Mutations in a minibinder against a MADF domain-containing protein

The target was a MADF domain-containing protein from Endopterygota.

Target sequence: MKGLVNDVWKRIADTMGVPVHELKKKKESLMTSFRANLKKKLLSLKSGAGEEDAYQPIWIFYDVMEVFLRNVYESTSIMNSEENVSKTKQFFNYIYLKQTHHTI

Starting binder sequence: MEEEEIAEIIEKILKNAASMLFPKKAKEIVKEIEKIFKKYLKKEDKTEESLVDALIDVLKFVKKVGGGSEDKIIVFSFQIILAVERLQ

Predicted starting complex, target first:
């Protein structure tokens, strides 16, 4: 039953004092910003740039969102021994797939 | 049904979120999160609705003590949504 997720959206919105649709738009805006920064970082690493030349996201929420989303991804995956670049690609694919199913 | 295991994972995620988003208030928020989840885990009837009640109580506390940064509180609420989506 999907009513649990809808109830949580309503209760969060009530707690924050904003309509559900505005809260959902803010969430999507945050995810869009995160995905854009992650894509730039991934592309700079694939181009063979040294770490000092790799794109460093300056968005204030990037690090906290990466840690949380990566922790969620890794807690549902048994492929924790992958190489760093391969792990980043797999994480990016996970985040991209999550965007296409965001409203469940 | 793995309600206890899922609740413990969610608790860890929320404690990490609070520590990163509200470092000056982290100990206070983490202690309240632990208190709320301990109360949930002691219930005889651990329904999904009672877990949601606990999650909303956490959000209310974070909003109260987290200060004026609405964006940080919104990012924290995003973690609650992710946690609930994981229950599905």
């Amino acid at each position: 039953m999907k009513g649990l997720v809808n109830d949580v959206w309503k209760r969060i919105a009530d707690t924050m004092g904003v309509p559900v649709h505005e809260l959902k738009k803010k969430k999507e805006s945050l995810m869009t910003s995160f995905r854009a920064n992650l894509k730039k970082k991934l592309l700079s690493l694939k181009s063979g740039a040294g770490e000092e030349d790799a794109y460093q996201p300056i968005w204030i929420f990037y690090d906290v969102m990466e840690v949380f989303l990566r922790n969620v991804y890794e807690s549902t995956s048994i492929m924790n021994s992958e190489e760093n670049v391969s792990k980043t690609k797999q994480f990016f694919n996970y985040i991209y797939l999550k965007q296409t199913h965001h409203t469940i | 049904m793995e309600e206890e295991e899922i609740a413990e994972i969610i608790e860890k995620i929320l404690k990490n979120a609070a520590s990163m988003l509200f470092p000056k208030k982290a100990k206070e928020i983490v202690k309240e999160i632990e208190k709320i989840f301990k109360k949930y885990l002691k219930k005889e009837d651990k329904t999904e609705e009672s877990l949601v009640d606990a999650l909303i109580d956490v959000l209310k506390f974070v909003k109260k003590v987290g200060g004026g940064s609405e964006d940080k509180i919104i990012v924290f609420s995003f973690q609650i949504i992710l946690a609930v989506e994981r229950l599905q």

All structures were modeled, and every statement about binding is a prediction drawn from those models rather than a measurement.

Design 1. As a result of I74->V, predicted affinity held. In binder helix 4, the shorter valine still met target K26 but no longer reached L23, suggesting that this contact was dispensable. The starting binder remained the parent.

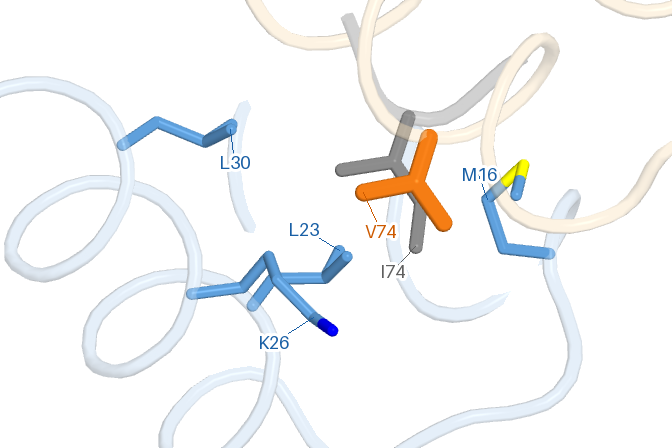
I74->V near target M16, L23, K26 and L30, with the old side chain gray, the new one orange and target residues blue. Dashes in these pictures mark polar contacts in a single prediction; a bond that most other predictions lack is treated as absent in the text.

Design 2. Carrying I81->V in helix 4, the binder was predicted to bind much like the parent. Isoleucine had covered target V8, W9 and I12, whereas valine kept only W9, and binder Q88 left target V5. This thinner hydrophobic packing was tolerated but not retained.

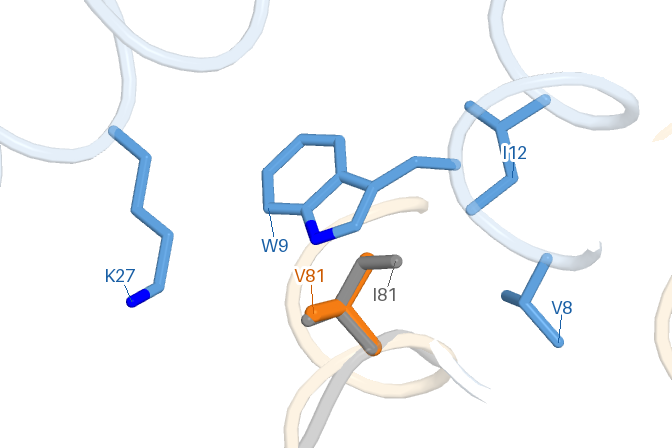
I81->V with target V8, W9, I12 and K27.

Design 3. L21->Q, V52->I and D53->N were together neutral for predicted binding. In helix 1, polar Q21 gave up leucine's contacts with target F61 and V64. In helix 3, I52 kept target L4 and V8 but lost R11, while uncharged N53 replaced the salt bridge to R11 with a hydrogen bond. The parent stood.

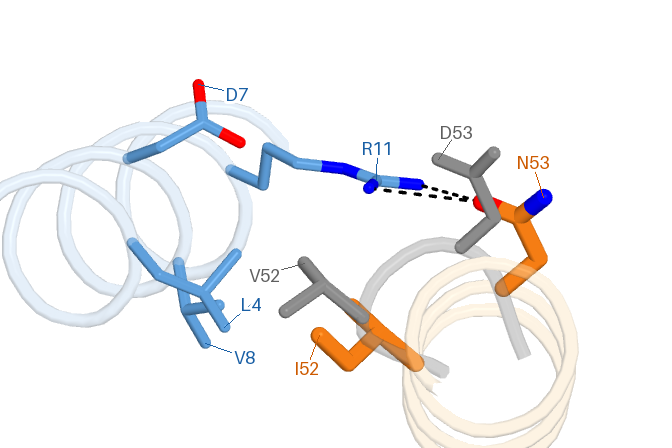
V52->I and D53->N with target L4, D7, V8 and R11.

Design 4. With V84->A, computed affinity stayed about level, and the parent was kept. Near the end of helix 4, valine had touched target L4, V5 and V8; alanine reached only V8. Binder L87 gained contact with target L4 as binder E48 lost it, perhaps offering some compensation.

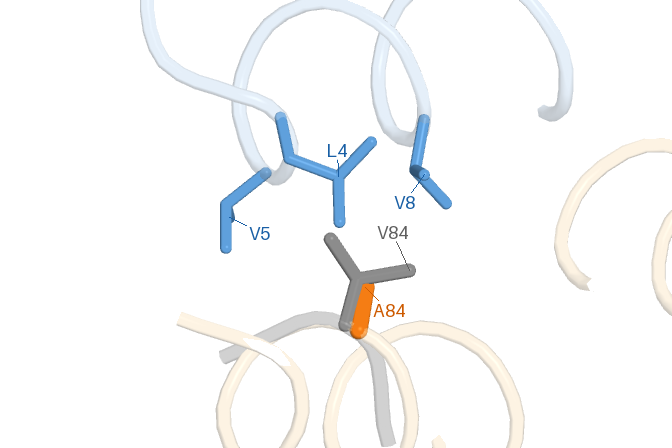
V84->A with target L4, V5 and V8.

Design 5. The binder bearing E85->M in helix 4 was expected to be no different in affinity from the parent. Glutamate's salt bridges to target K27 and K98 gave way to a glancing contact with V5, and binder E48 and V52 left target L4. The charge pairs apparently added little net benefit here. The parent was unchanged.

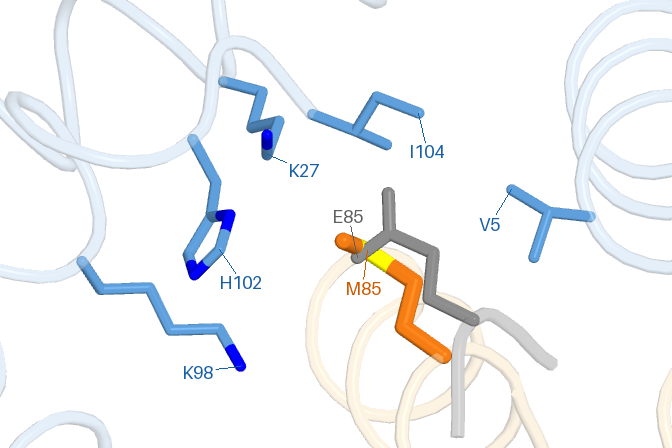
E85->M with target V5, K27, K98, H102 and I104.

Design 6. The combination of L21->I, K63->E and E85->Q was neutral for modeled binding and was not adopted. I21 kept target V64 but lost F61, and E63 in helix 3 kept target M16 but lost T15. Q85 only grazed target V5 and I104, so this design also tolerated losing both lysine salt bridges.

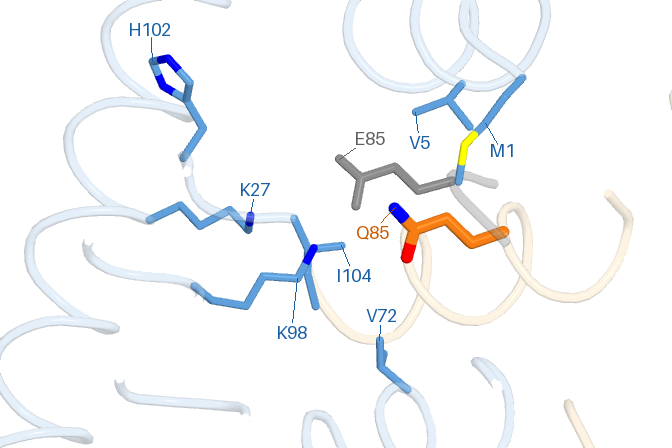
E85->Q with target M1, V5, K27, V72, K98, H102 and I104.

Design 7. After A17->D, D53->E and V84->I, predicted affinity held, leaving the parent in place. D17 in helix 1 still lay against target F68, and I84 preserved valine's contacts with target L4, V5 and V8. E53 kept its negative charge, but the longer side chain scarcely touched target R11 and lost the salt bridge.

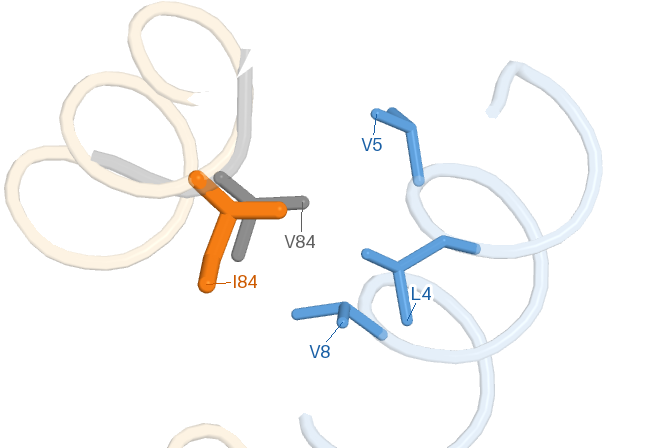
V84->I with target L4, V5 and V8.

Design 8. Carrying I13->N, the binder was predicted to bind more strongly than the parent. In helix 1, isoleucine had only brushed target F68 and V72, whereas asparagine formed a hydrogen bond to N71. Pairing two amides plausibly made better use of a loosely packed position. This design became the parent.

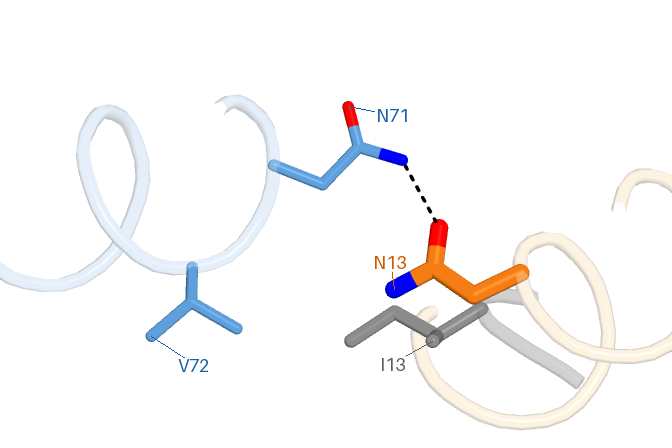
I13->N with target N71 and V72.

Design 9. L59->F in helix 3 was neutral for predicted binding. The ring kept leucine's contacts with target I12 and T15 and added M16, which binder E70 and I74 also now met. Extra packing around this methionine brought no clear gain, and the mutation was dropped.

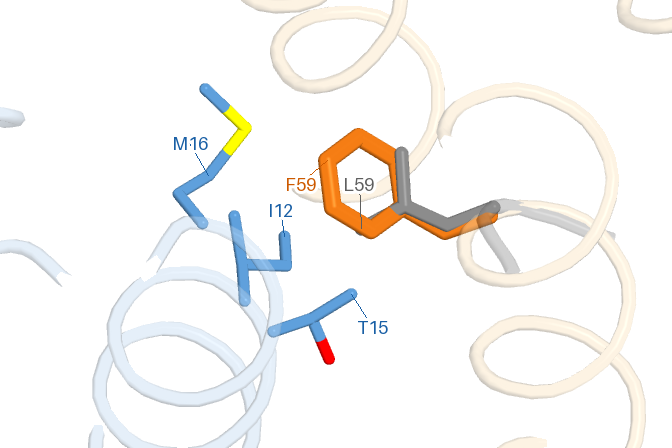
L59->F with target I12, T15 and M16.

Design 10. With E48->Q, E70->F and I73->L, modeled affinity was essentially unchanged, as was the choice of parent. Q48 in helix 3 stayed on target L4. In helix 4, F70 turned faint contacts with target M16 and V18 into hydrophobic packing, while L73 largely withdrew from M16. Binder I74 gained M16, and binder K63 exchanged it for a hydrogen bond to the target T15 backbone. These shifts may have canceled.

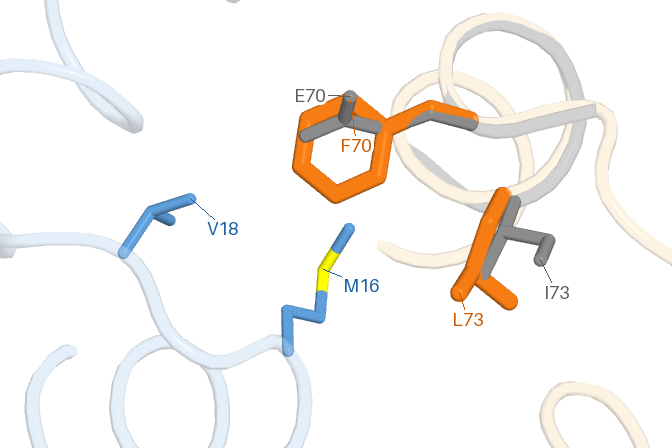
E70->F and I73->L with target M16 and V18.

Design 11. Bearing N13->L, the binder was expected to roughly match the parent. Leucine replaced the hydrogen bond to target N71 with packing against F68 and N71. Binder A83 also met target F68, and binder E85 paired with target K27. Close packing could apparently substitute for the hydrogen bond, but N13 was kept.

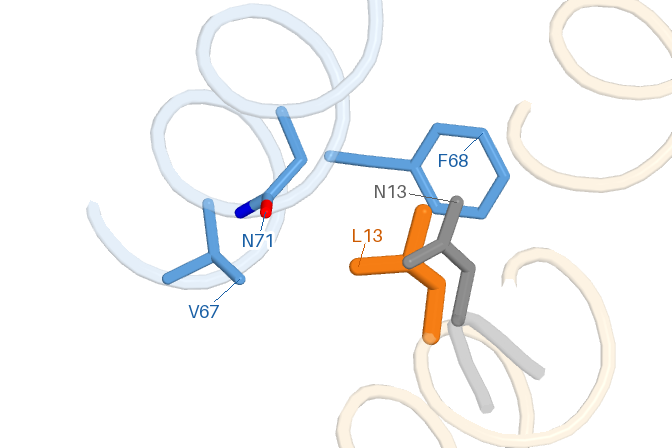
N13->L with target V67, F68 and N71.

Design 12. F78->V, Q79->M and L82->Q, all in helix 4, were jointly favorable for predicted binding. V78 kept target K27 and L30 but released K26. Where glutamine had met only target F68, M79 spanned the nonpolar V64, M65 and F68. Q82 left target F68, kept L69, added M31, and both packed against and hydrogen-bonded to K27.

Elsewhere, binder M1, I9 and N13 gained target T76, S75 and V72, respectively, while binder I74 lost target L23 and binder V84 lost target L4 and V5. A better match of polar and nonpolar groups may explain the gain, although no mutation could be credited alone. All three passed into the new parent.

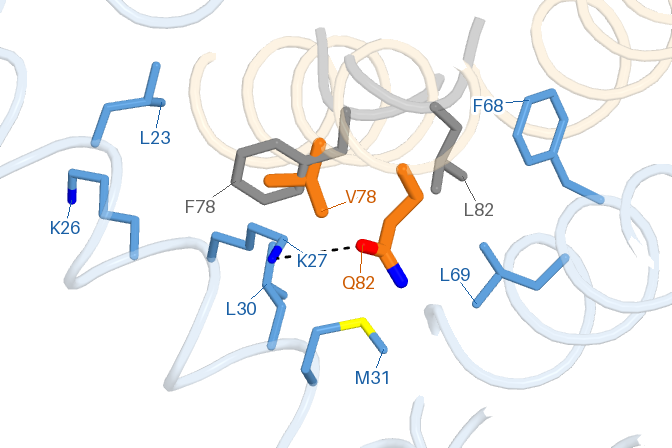
F78->V and L82->Q with target L23, K26, K27, L30, M31, F68 and L69.

Design 13. As a result of N16->D in helix 1, predicted affinity decreased, and the parent was retained. Asparagine had grazed target V67, whereas aspartate had no stable partner. Binder Q82 lost target M31, and binder R86 gained target V72. An unpaired charge near a nonpolar surface may have been costly, but these small contact changes did not establish a cause.

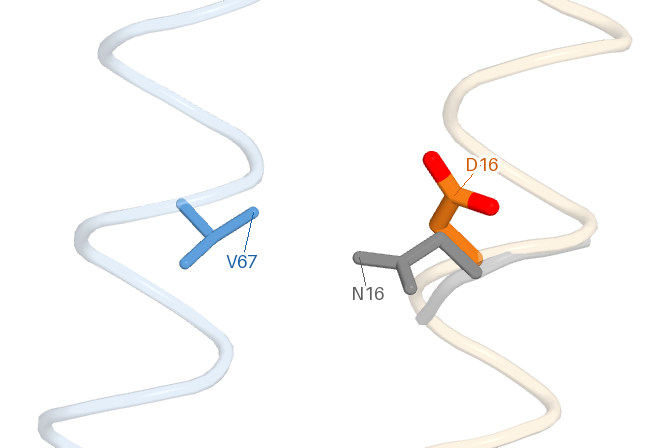
N16->D with target V67.

Design 14. Carrying M1->F, the binder was predicted to be weaker than the parent. Both side chains in this terminal loop lay against target T76, and binder R86 gained target V72. The contacts did not account for the decline. Methionine was kept.

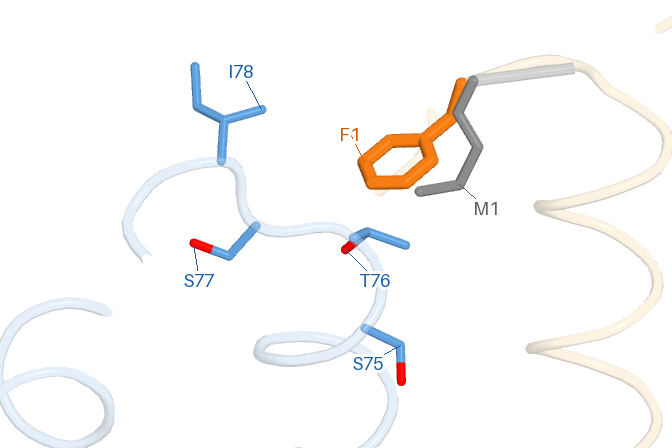
M1->F with target S75, T76, S77 and I78.

Design 15. V84->L was favorable for computed binding, and this design became the parent. Valine had by now touched only target V8; leucine met L4 instead. Binder I81 and E85 also gained target L4, and binder S77 gained target M16, while binder V52 lost target L4 and binder L59 and I80 lost target I12. Leucine's reach may have helped seat helix 4 against target L4. Alanine and isoleucine had brought no gain in an earlier parent, so hydrophobicity alone seemed insufficient.

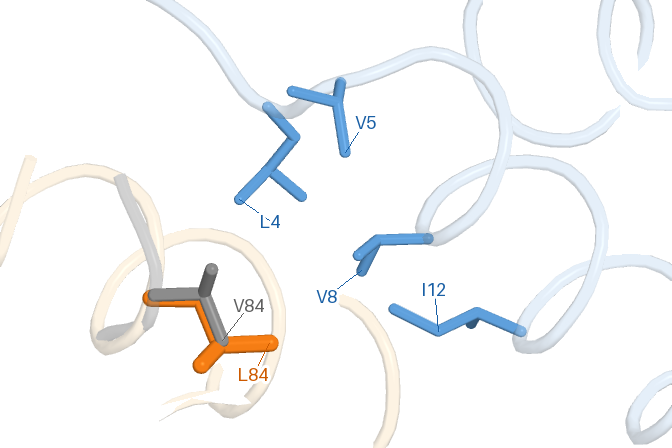
V84->L with target L4, V5, V8 and I12.

Design 16. With V52->A, predicted affinity fell, and valine was retained. Valine had packed against target V8, but alanine only skimmed L4, V8 and R11. Binder L84 shifted from target L4 to V8, and binder I81 lost L4, although binder E48 gained it. As isoleucine had been tolerated in design 3, position 52 probably needed more bulk than a methyl group to support this patch.

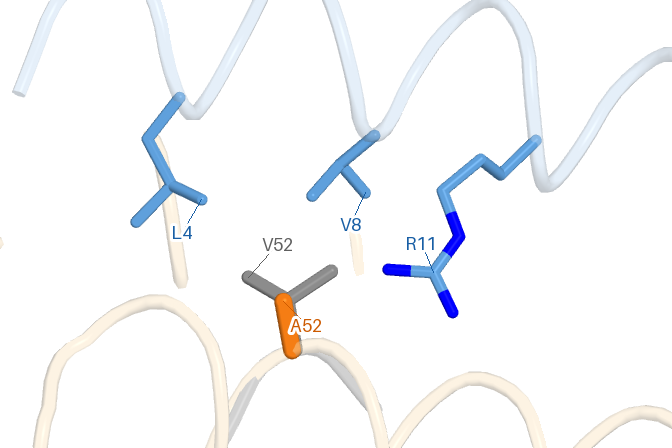
V52->A with target L4, V8 and R11.

Design 17. Bearing I81->V, A83->L and R86->Q in helix 4, the binder was expected to bind less tightly than the parent, which was kept. Of isoleucine's target partners L4, W9, I12, L23 and K27, V81 retained only W9. L83 added target V72 to F68. Q86 packed against target V72 and Y94 but lacked arginine's hydrogen bonds to the Y73 and T76 backbones and to T76 and S77. Binder N13 also lost its bond to target N71.

The lost hydrogen bonds were a plausible cause, but no mutation was isolated here. I81->V had been neutral alone, though in a parent where isoleucine had fewer partners.

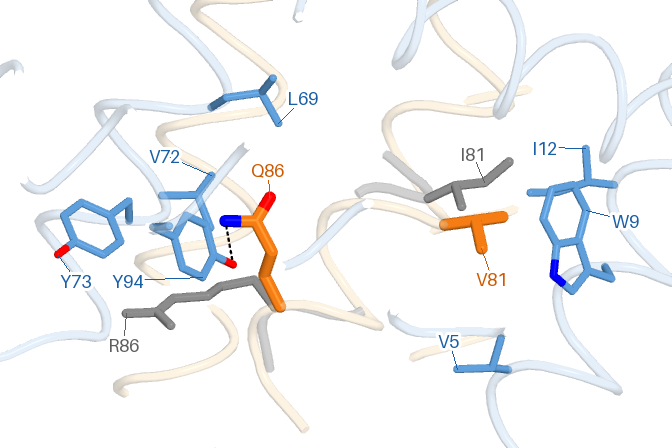
R86->Q and I81->V with target V5, W9, I12, L69, V72, Y73 and Y94.

Design 18. I73->F was unfavorable for predicted binding and was not adopted. Both side chains met target M16, but with the ring present, binder L59 and K63 lost M16 and binder I81 lost target L4. Binder I74 gained target M16, and binder E48 and L59 gained target L4 and I12, respectively. The rigid ring may have disturbed neighboring packing.

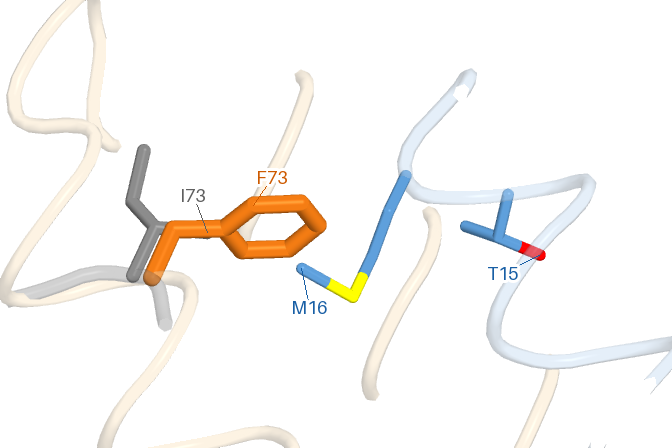
I73->F with target T15 and M16.

Design 15 was the best overall, combining I13->N, F78->V, Q79->M, L82->Q and V84->L. It was predicted to bind far better than the starting binder, with a confidently modeled interface.

Final binder sequence: MEEEEIAEIIEKNLKNAASMLFPKKAKEIVKEIEKIFKKYLKKEDKTEESLVDALIDVLKFVKKVGGGSEDKIIVFSVMIIQALERLQ

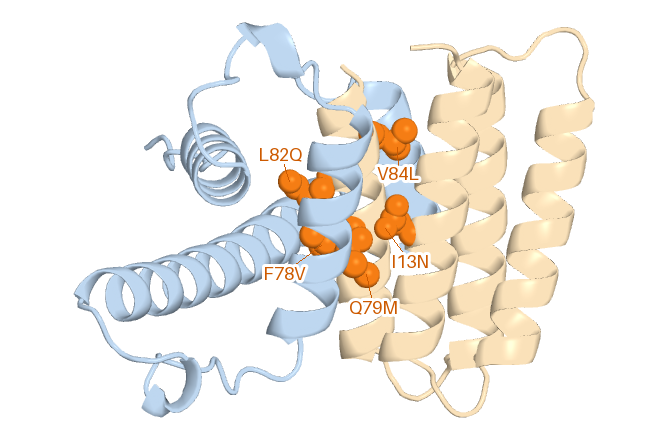
The final complex, with the target pale blue, the binder pale orange and side chains differing from the start shown as orange spheres.

The predictions favored an interface centered on binder helix 4 and flanked by helices 1 and 3. Aliphatic side chains suited the target's nonpolar patches: binder V52 against target V8, L84 against L4, I81 against L4, W9 and I12, and I73 against M16. Binder V78, M79 and Q82 were favored as a set, with valine on target K27 and L30, methionine on V64 and F68, and glutamine hydrogen-bonding to K27.

At binder position 13, asparagine bonding to target N71 was preferred to isoleucine, and leucine did about as well as asparagine. Binder R86 appeared worth keeping for its hydrogen bonds around target Y73, T76 and S77, although it was never changed alone. The salt bridges from binder D53 and E85 seemed dispensable in the starting binder.

The predictions argued against alanine at binder position 52, aspartate at 16, phenylalanine at 1 or 73, and the combination of V81, L83 and Q86. Added aromatic bulk near target M16 brought no predicted gain in any design that carried it.